A binder for this site on UPF0102 protein HMPREF9709_00868, from Tissierellia, has to cover exposed hydrophobic side chains while accommodating the charged groups around them. Leucines, tyrosines and a tryptophan share the surface with lysine, arginine and acidic residues, spread over helices, strands and loops.

Target sequence: MSNETKVTGRLGEEIASKFLKKHGYTILERNFTTNFAEADIIALYDDTIVIVEVKTRKNFEYTSASQSVNNIKQVKLKNLGLYYIDKWRLYDYNLRFDIIECYWQIKKINHIINAF

Starting design, a 78-residue minibinder: MREVVVRVPIDPGGPRSLFARAYLDDDSKVDAEDVVAEGDSARATFRVPDDKRIVLVRVYAEYPDGSAKSHIARVSGQ

Structure prediction before any mutation:
């Protein structure tokens, strides 16, 4: 993993955070880590806890689709979401999983609500 | 730094412990210096940088019967 890849990933997460705040989300966690998974962003929107996976791409022509979260990772993130709900006893809140794709070279953001 | 007091509704029943966390407009978090139950509300006191605003407060309350719950309040004027 190159230094350019790590820097680009951090920029994508910052861009996603600003995008979410602009659209009425409150950021609760960034890079929230457990011993089994890490969530890039956890946000609150209305009565919904939203686990957000951020994907940073140079150009959408190199990324064939938004299917970049495989089934194993989806299960891990779902378990992390349930852990977060239980940890803070947020049982009255809905849980949702989104993907934000940041195409930094063309300055495009794609927010996929309820992605899995 | 300034002092901000936020009241958040909680369940009645005299919680045996309270914890409060404020979420700021720069994505940072501040834990309350003091949280006290006052009937059906928790009064939480925060010290916040002068150039930042609290967006949301979460209060976590544990009750004598073993139950626990989070209460969230959005903050607009401070």
């Amino acid at each position: 993993m190159s230094n350019e890849t790590k820097v680009t990933g951090r920029l994508g997460e910052e861009i996603a955070s600003k995008f979410l705040k602009k659209h009425g989300y409150t950021i609760l966690e960034r890079n929230f880590t457990t011993n089994f998974a890490e969530a890039d962003i956890i946000a609150l929107y209305d009565d919904t806890i939203v686990i957000v996976e951020v994907k940073t791409r140079k150009n959408f022509e190199y990324t064939s689709a938004s299917q970049s979260v495989n089934n194993i990772k989806q299960v891990k993130l779902k378990n992390l979401g349930l852990y977060y709900i239980d940890k803070w006893r947020l049982y009255d809140y809905n849980l949702r999983f989104d993907i934000i794709e940041c195409y930094w070279q063309i300055k495009k953001i794609n927010h996929i609500i309820n992605a899995f | 730094m300034r002092e901000v007091v936020v009241r958040v509704p909680i369940d009645p029943g005299g919680p045996r412990s309270l914890f409060a966390r404020a979420y700021l407009d720069d994505d940072s978090k501040v834990d309350a210096e003091d949280v006290v139950a006052e009937g059906d509300s928790a009064r939480a006191t925060f010290r916040v940088p002068d150039d930042k605003r609290i967006v949301l407060v979460r209060v976590y309350a544990e009750y004598p019967d073993g139950s626990a719950k989070s209460h969230i309040a959005r903050v607009s004027g401070q």

The structures and effects on binding described here are a prediction model's guesses, presumably reasonable but not measured. Each candidate carries one binder mutation and is compared with the reference, meaning the best design so far, from which it is made.

The first candidate carries D27W in strand 3, and predicted binding is greatly reduced. The binder's Asp27 forms salt bridges with the target's Lys21 and Arg30, hydrogen bonds to Ser17 and rests against Ile27. With tryptophan there, the binder cannot be placed reliably. A bulky neutral ring is probably a poor substitute for a carboxylate between two positive charges.

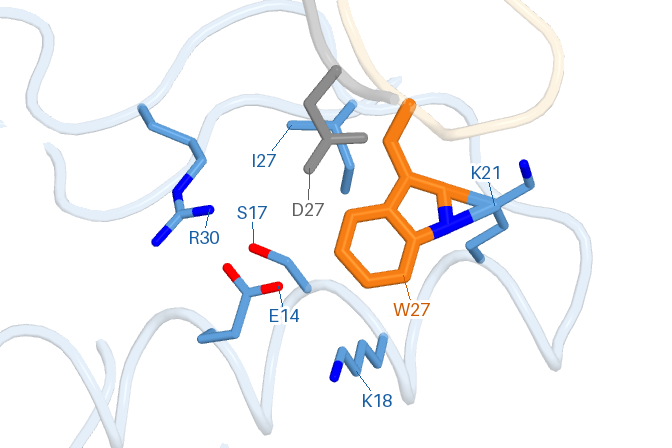
D27W is shown with the old side chain in gray, the new one in orange and target residues, including Ser17, Lys21, Ile27 and Arg30, in blue. The close-ups each come from a single predicted structure, whose polar contacts are dashed; some don't hold up in repeat predictions, and the text doesn't count them.

L56K, in strand 6, is predicted to be severely damaging. The original leucine lies against the target's Thr26, whereas the lysine candidate yields no dependable complex. One plausible reading is that this spot cannot accommodate a long, charged side chain.

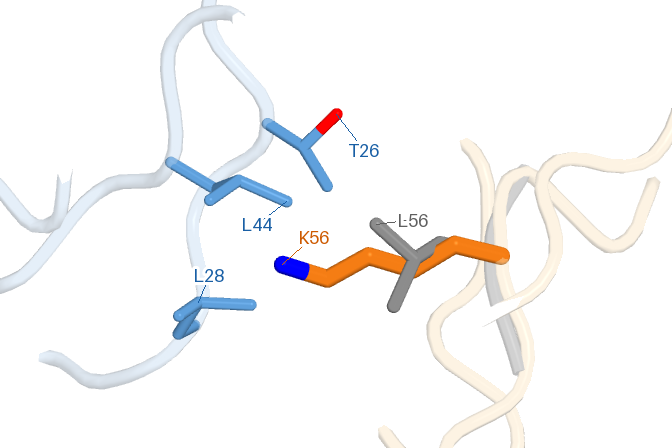
L56K is laid onto the earlier design's pose, beside the target's Thr26, Leu28 and Leu44.

With Y23Q in strand 2, the design is predicted to bind worse. Tyr23 covers the target's Leu28, and glutamine presumably offers that leucine too little nonpolar surface. The candidate's placement is too uncertain to show what the amide does instead.

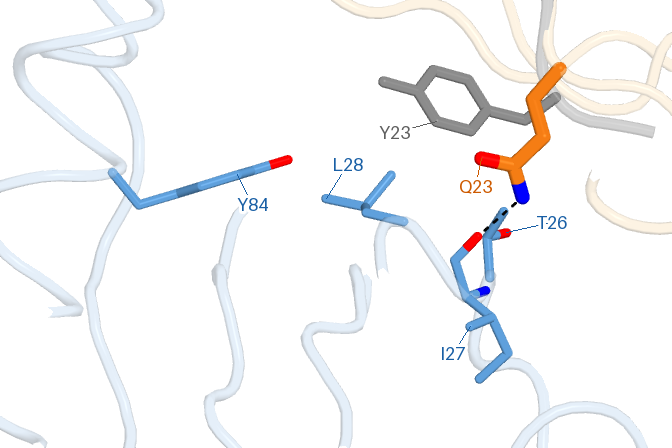
Y23Q appears with the target's Thr26, Ile27, Leu28 and Tyr84.

V55K, in strand 6, leaves predicted binding essentially unchanged. Val55 only grazes the target's Thr26, while lysine reaches the backbone of the target's Tyr25 and forms a hydrogen bond. The bond brings no evident gain, perhaps because water serves these groups about as well. The starting design remains the reference.

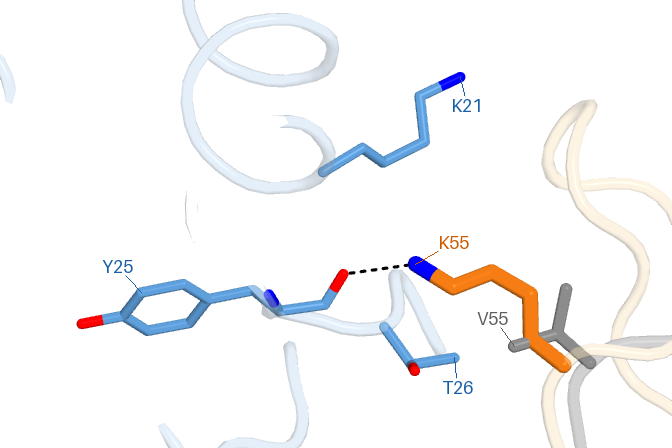
V55K is drawn near the target's Lys21, Tyr25 and Thr26.

L56V, in strand 6, greatly improves predicted binding. Valine sits against the target's Thr26 as leucine does, so the differences in contacts lie elsewhere. The binder's Val55 now settles onto Thr26, and its Ile72 gains a backbone hydrogen bond to the target's Tyr93. In exchange, the binder loses Phe19's contact with Trp88, Asp27's packing against Lys21 and Arg58's hydrogen bond to Tyr84. A shorter, beta-branched residue suits a strand and may let the two surfaces seat differently. This candidate becomes the reference.

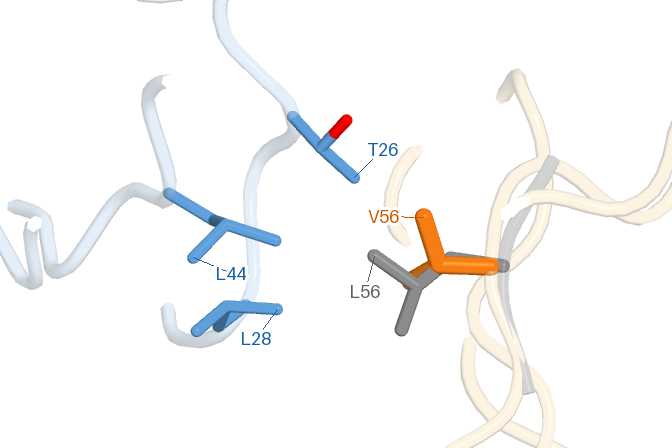
L56V is shown beside the target's Thr26, Leu28 and Leu44.

D27E, in strand 3, is predicted to be advantageous. Glutamate keeps aspartate's interactions with the target's Ser17, Lys21, Ile27 and Arg30, and it also packs against Lys21. Elsewhere, the binder's Lys29 gains a hydrogen bond to the backbone of the target's Leu28, while its Arg74 loses one to Thr26. The extra methylene probably lets the same charge reach its partners more comfortably. Glu27 is carried forward with Val56.

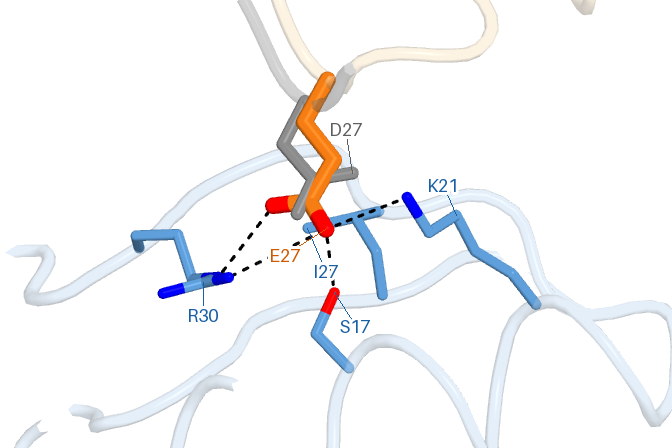
D27E is drawn among the target's Ser17, Lys21, Ile27 and Arg30.

The candidate with R58M, in strand 6, is predicted to bind better. Both arginine and methionine lie against the target's Trp88, so the contacts alone do not explain the gain. Methionine may give the indole a more suitable nonpolar partner while removing positive charge near a basic stretch of the target. The reference now includes Met58.

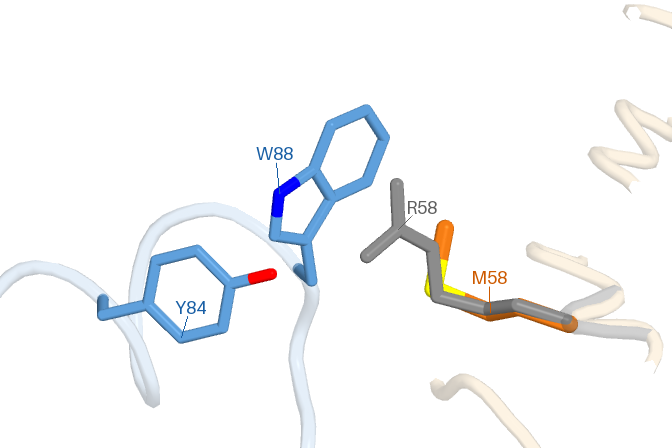
R58M appears beside the target's Tyr84 and Trp88.

Y60K, further along strand 6, is predicted to be tolerated, with no real change. Tyrosine touches the target's Trp88 and Arg89, and lysine retains only Arg89. The ring's contact with Trp88 therefore seems dispensable, but nothing is gained and the reference keeps Tyr60.

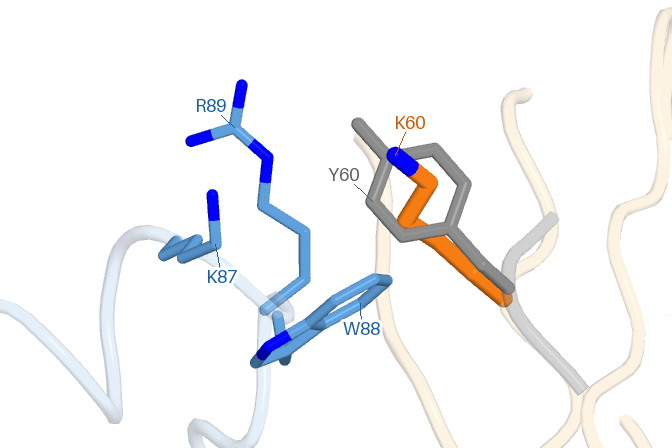
Y60K is shown with the target's Lys87, Trp88 and Arg89.

After F19W in strand 2, predicted binding stays about the same. Either aromatic side chain meets the target's Trp88, and the larger ring finds no additional partner. The binder's Ser70 also stops packing against the target's Leu90, with no evident net cost. The mutation is not kept.

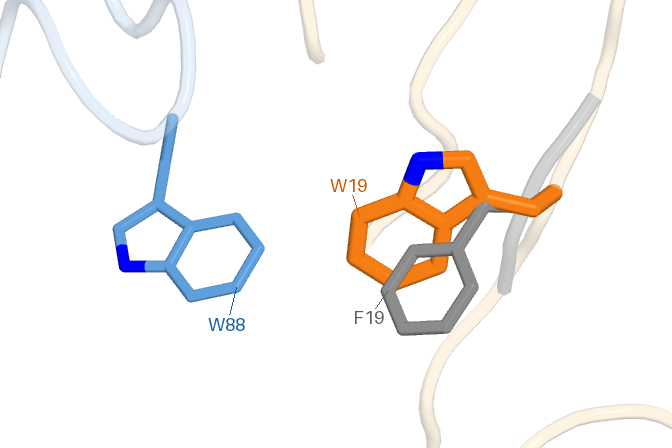
F19W is drawn next to the target's Trp88.

A68L, in strand 7, reduces predicted binding. Leucine, like alanine, rests on the target's Arg89, and the binder's Ser70 loses its contact with Leu90. That loss also accompanies the neutral F19W, so it is an unconvincing explanation alone. Added hydrophobic bulk may simply fit poorly beside the charged arginine.

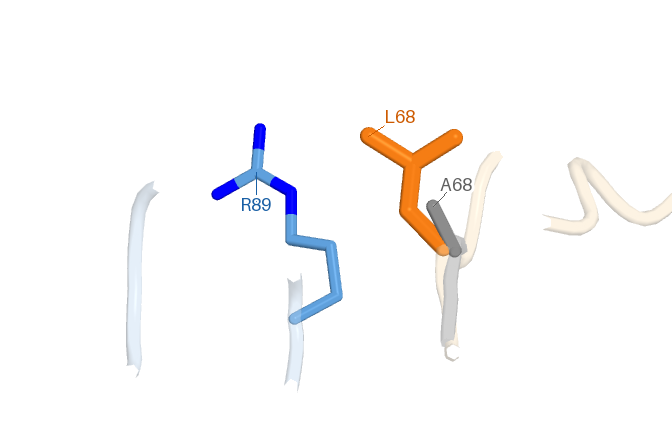
A68L appears next to the target's Arg89.

E27Q, in strand 3, is predicted to be damaging. Glutamine still touches the target's Ile27 and hydrogen bonds to Arg30, but the salt bridges, the Ser17 hydrogen bond and the packing against Lys21 disappear. The binder's Lys29 also loses its bond to the Leu28 backbone. Because glutamine is nearly the size of glutamate, the comparison points to negative charge as the important property here.

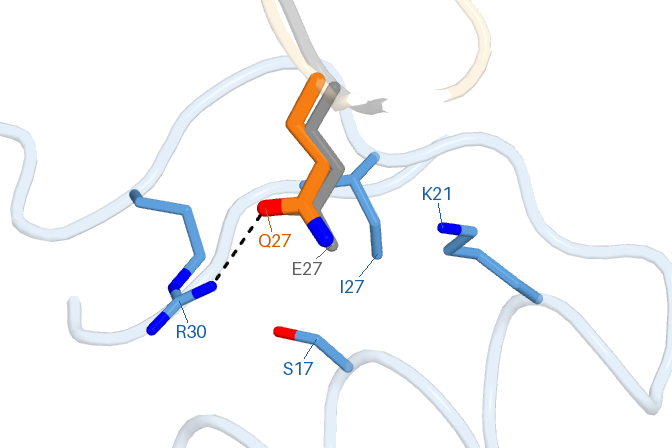
E27Q is shown among the target's Ser17, Lys21, Ile27 and Arg30.

With Y23N in strand 2, predicted binding is reduced. Asparagine trades the ring's packing against the target's Leu28 for hydrogen bonds to the backbone of Ile27 and Leu28. The binder also loses Asp25's backbone hydrogen bond to Lys21 and Val55's contact with Thr26. Together with Y23Q, this suggests that covering Leu28 is worth more than the polar contacts an amide can offer.

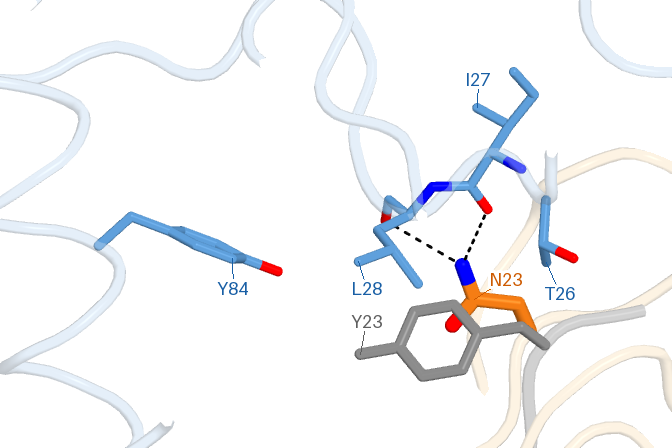
Y23N is drawn with the target's Thr26, Ile27, Leu28 and Tyr84.

Y60R, in strand 6, makes no appreciable difference to predicted binding. Arginine keeps tyrosine's contact with the target's Arg89 but gives up Trp88, and the binder's Ser70 no longer packs against Leu90. As with lysine, a long aliphatic stem seems an adequate stand-in for the ring. The reference is unchanged.

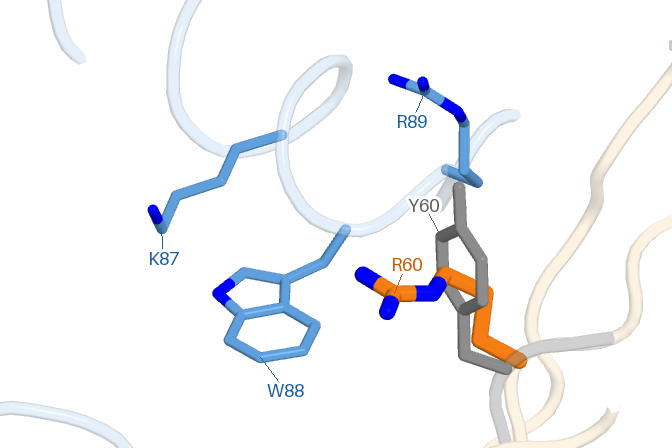
Y60R appears with the target's Lys87, Trp88 and Arg89.

The candidate carrying S70I, in strand 7, is predicted to bind far worse. In the reference, Ser70 hydrogen bonds to the backbone of the target's Trp88, pairs backbone to backbone with Arg89 and touches Leu90. No trustworthy arrangement emerges with isoleucine. It lacks the hydroxyl, and its branched bulk may hold the strand away from the target's loop, though this candidate cannot separate the two effects.

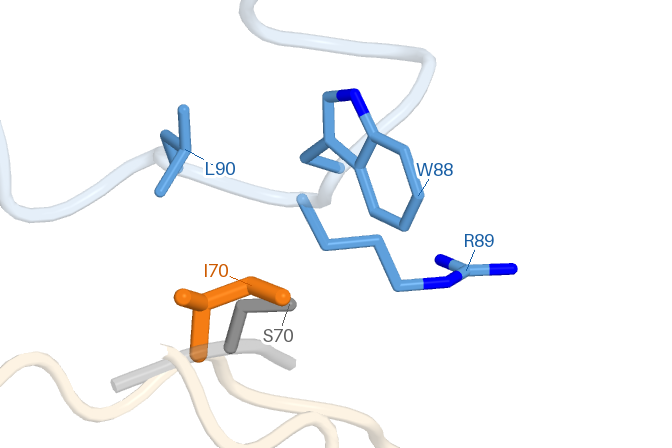
S70I is shown beside the target's Trp88, Arg89 and Leu90.

K29Q, in strand 3, is predicted to be tolerated without benefit. Glutamine preserves the hydrogen bond to the backbone of the target's Leu28 and replaces the salt bridge to the target's Glu29 with a hydrogen bond. A neutral hydrogen bond donor apparently suffices here. Lys29 stays in the reference.

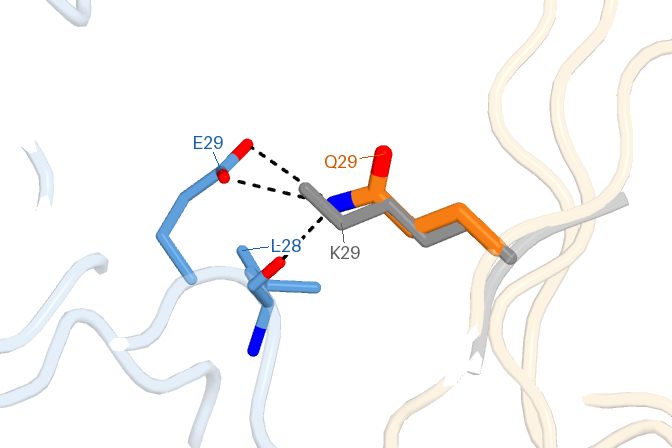
K29Q is drawn near the target's Leu28 and Glu29.

With A68D in strand 7, predicted binding is effectively unchanged. Aspartate keeps alanine's contact with the target's Arg89 and adds a salt bridge to it, while the binder's Tyr60 and Ser70 lose their packing against Trp88 and Leu90, respectively. An acid seems to suit this neighbor better than leucine does, but the cost of shedding water or of the lost contacts may offset the ion pair. The mutation is not adopted.

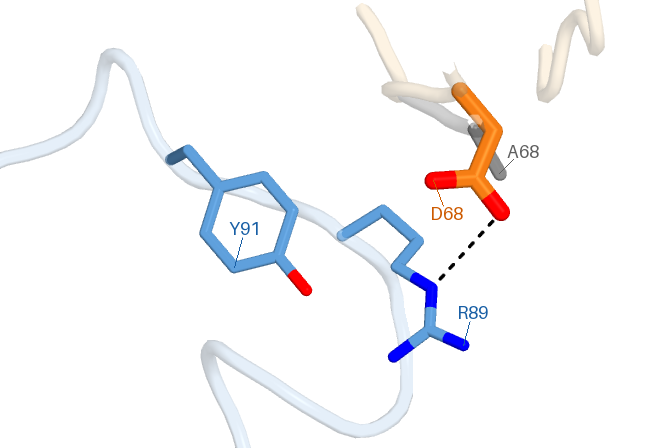
A68D appears beside the target's Arg89 and Tyr91.

The best design overall is D27E/L56V/R58M. It is predicted to bind far better than the starting design, and its interface is modelled with confidence.

Final sequence: MREVVVRVPIDPGGPRSLFARAYLDDESKVDAEDVVAEGDSARATFRVPDDKRIVVVMVYAEYPDGSAKSHIARVSGQ

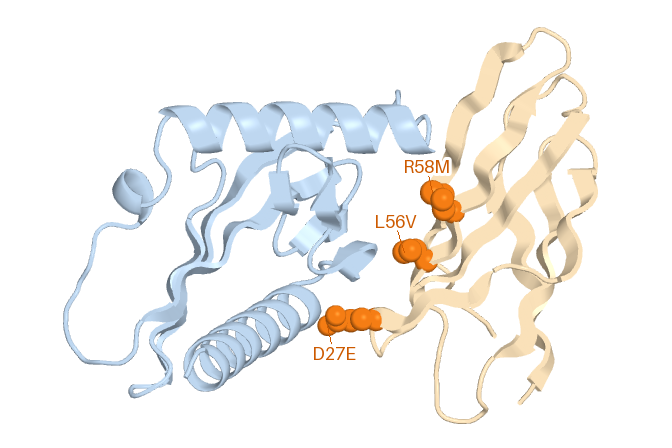
The whole final complex is shown with the target in pale blue, the binder in pale orange and the side chains of D27E/L56V/R58M as orange spheres.

The predictions favor a binder that presents an acid to the target's Ser17, Lys21 and Arg30. At binder position 27, glutamate does better than aspartate or glutamine, and tryptophan does very poorly. They also favor keeping the small, hydrogen bonding Ser70, where the binder's strand 7 runs along the target backbone at Trp88 and Arg89. On the same strand, Ile72 contacts the target's Leu44, Leu90 and Tyr93, and Lys69 pairs with Asp92, although no mutation tests either position.

Nonpolar contacts are favored when the side chain matches its site: tyrosine at binder position 23 over the target's Leu28, compact valine at 56 against Thr26, and methionine at 58 against Trp88. Binder positions 19, 29, 55 and 60 accept the substitutions tried without predicted gain, and a new hydrogen bond or salt bridge does not by itself signal improvement. The changes the predictions argue against are removing the charge at 27, replacing the ring at 23 with an amide, placing lysine at 56, and adding hydrophobic bulk at 68 or 70.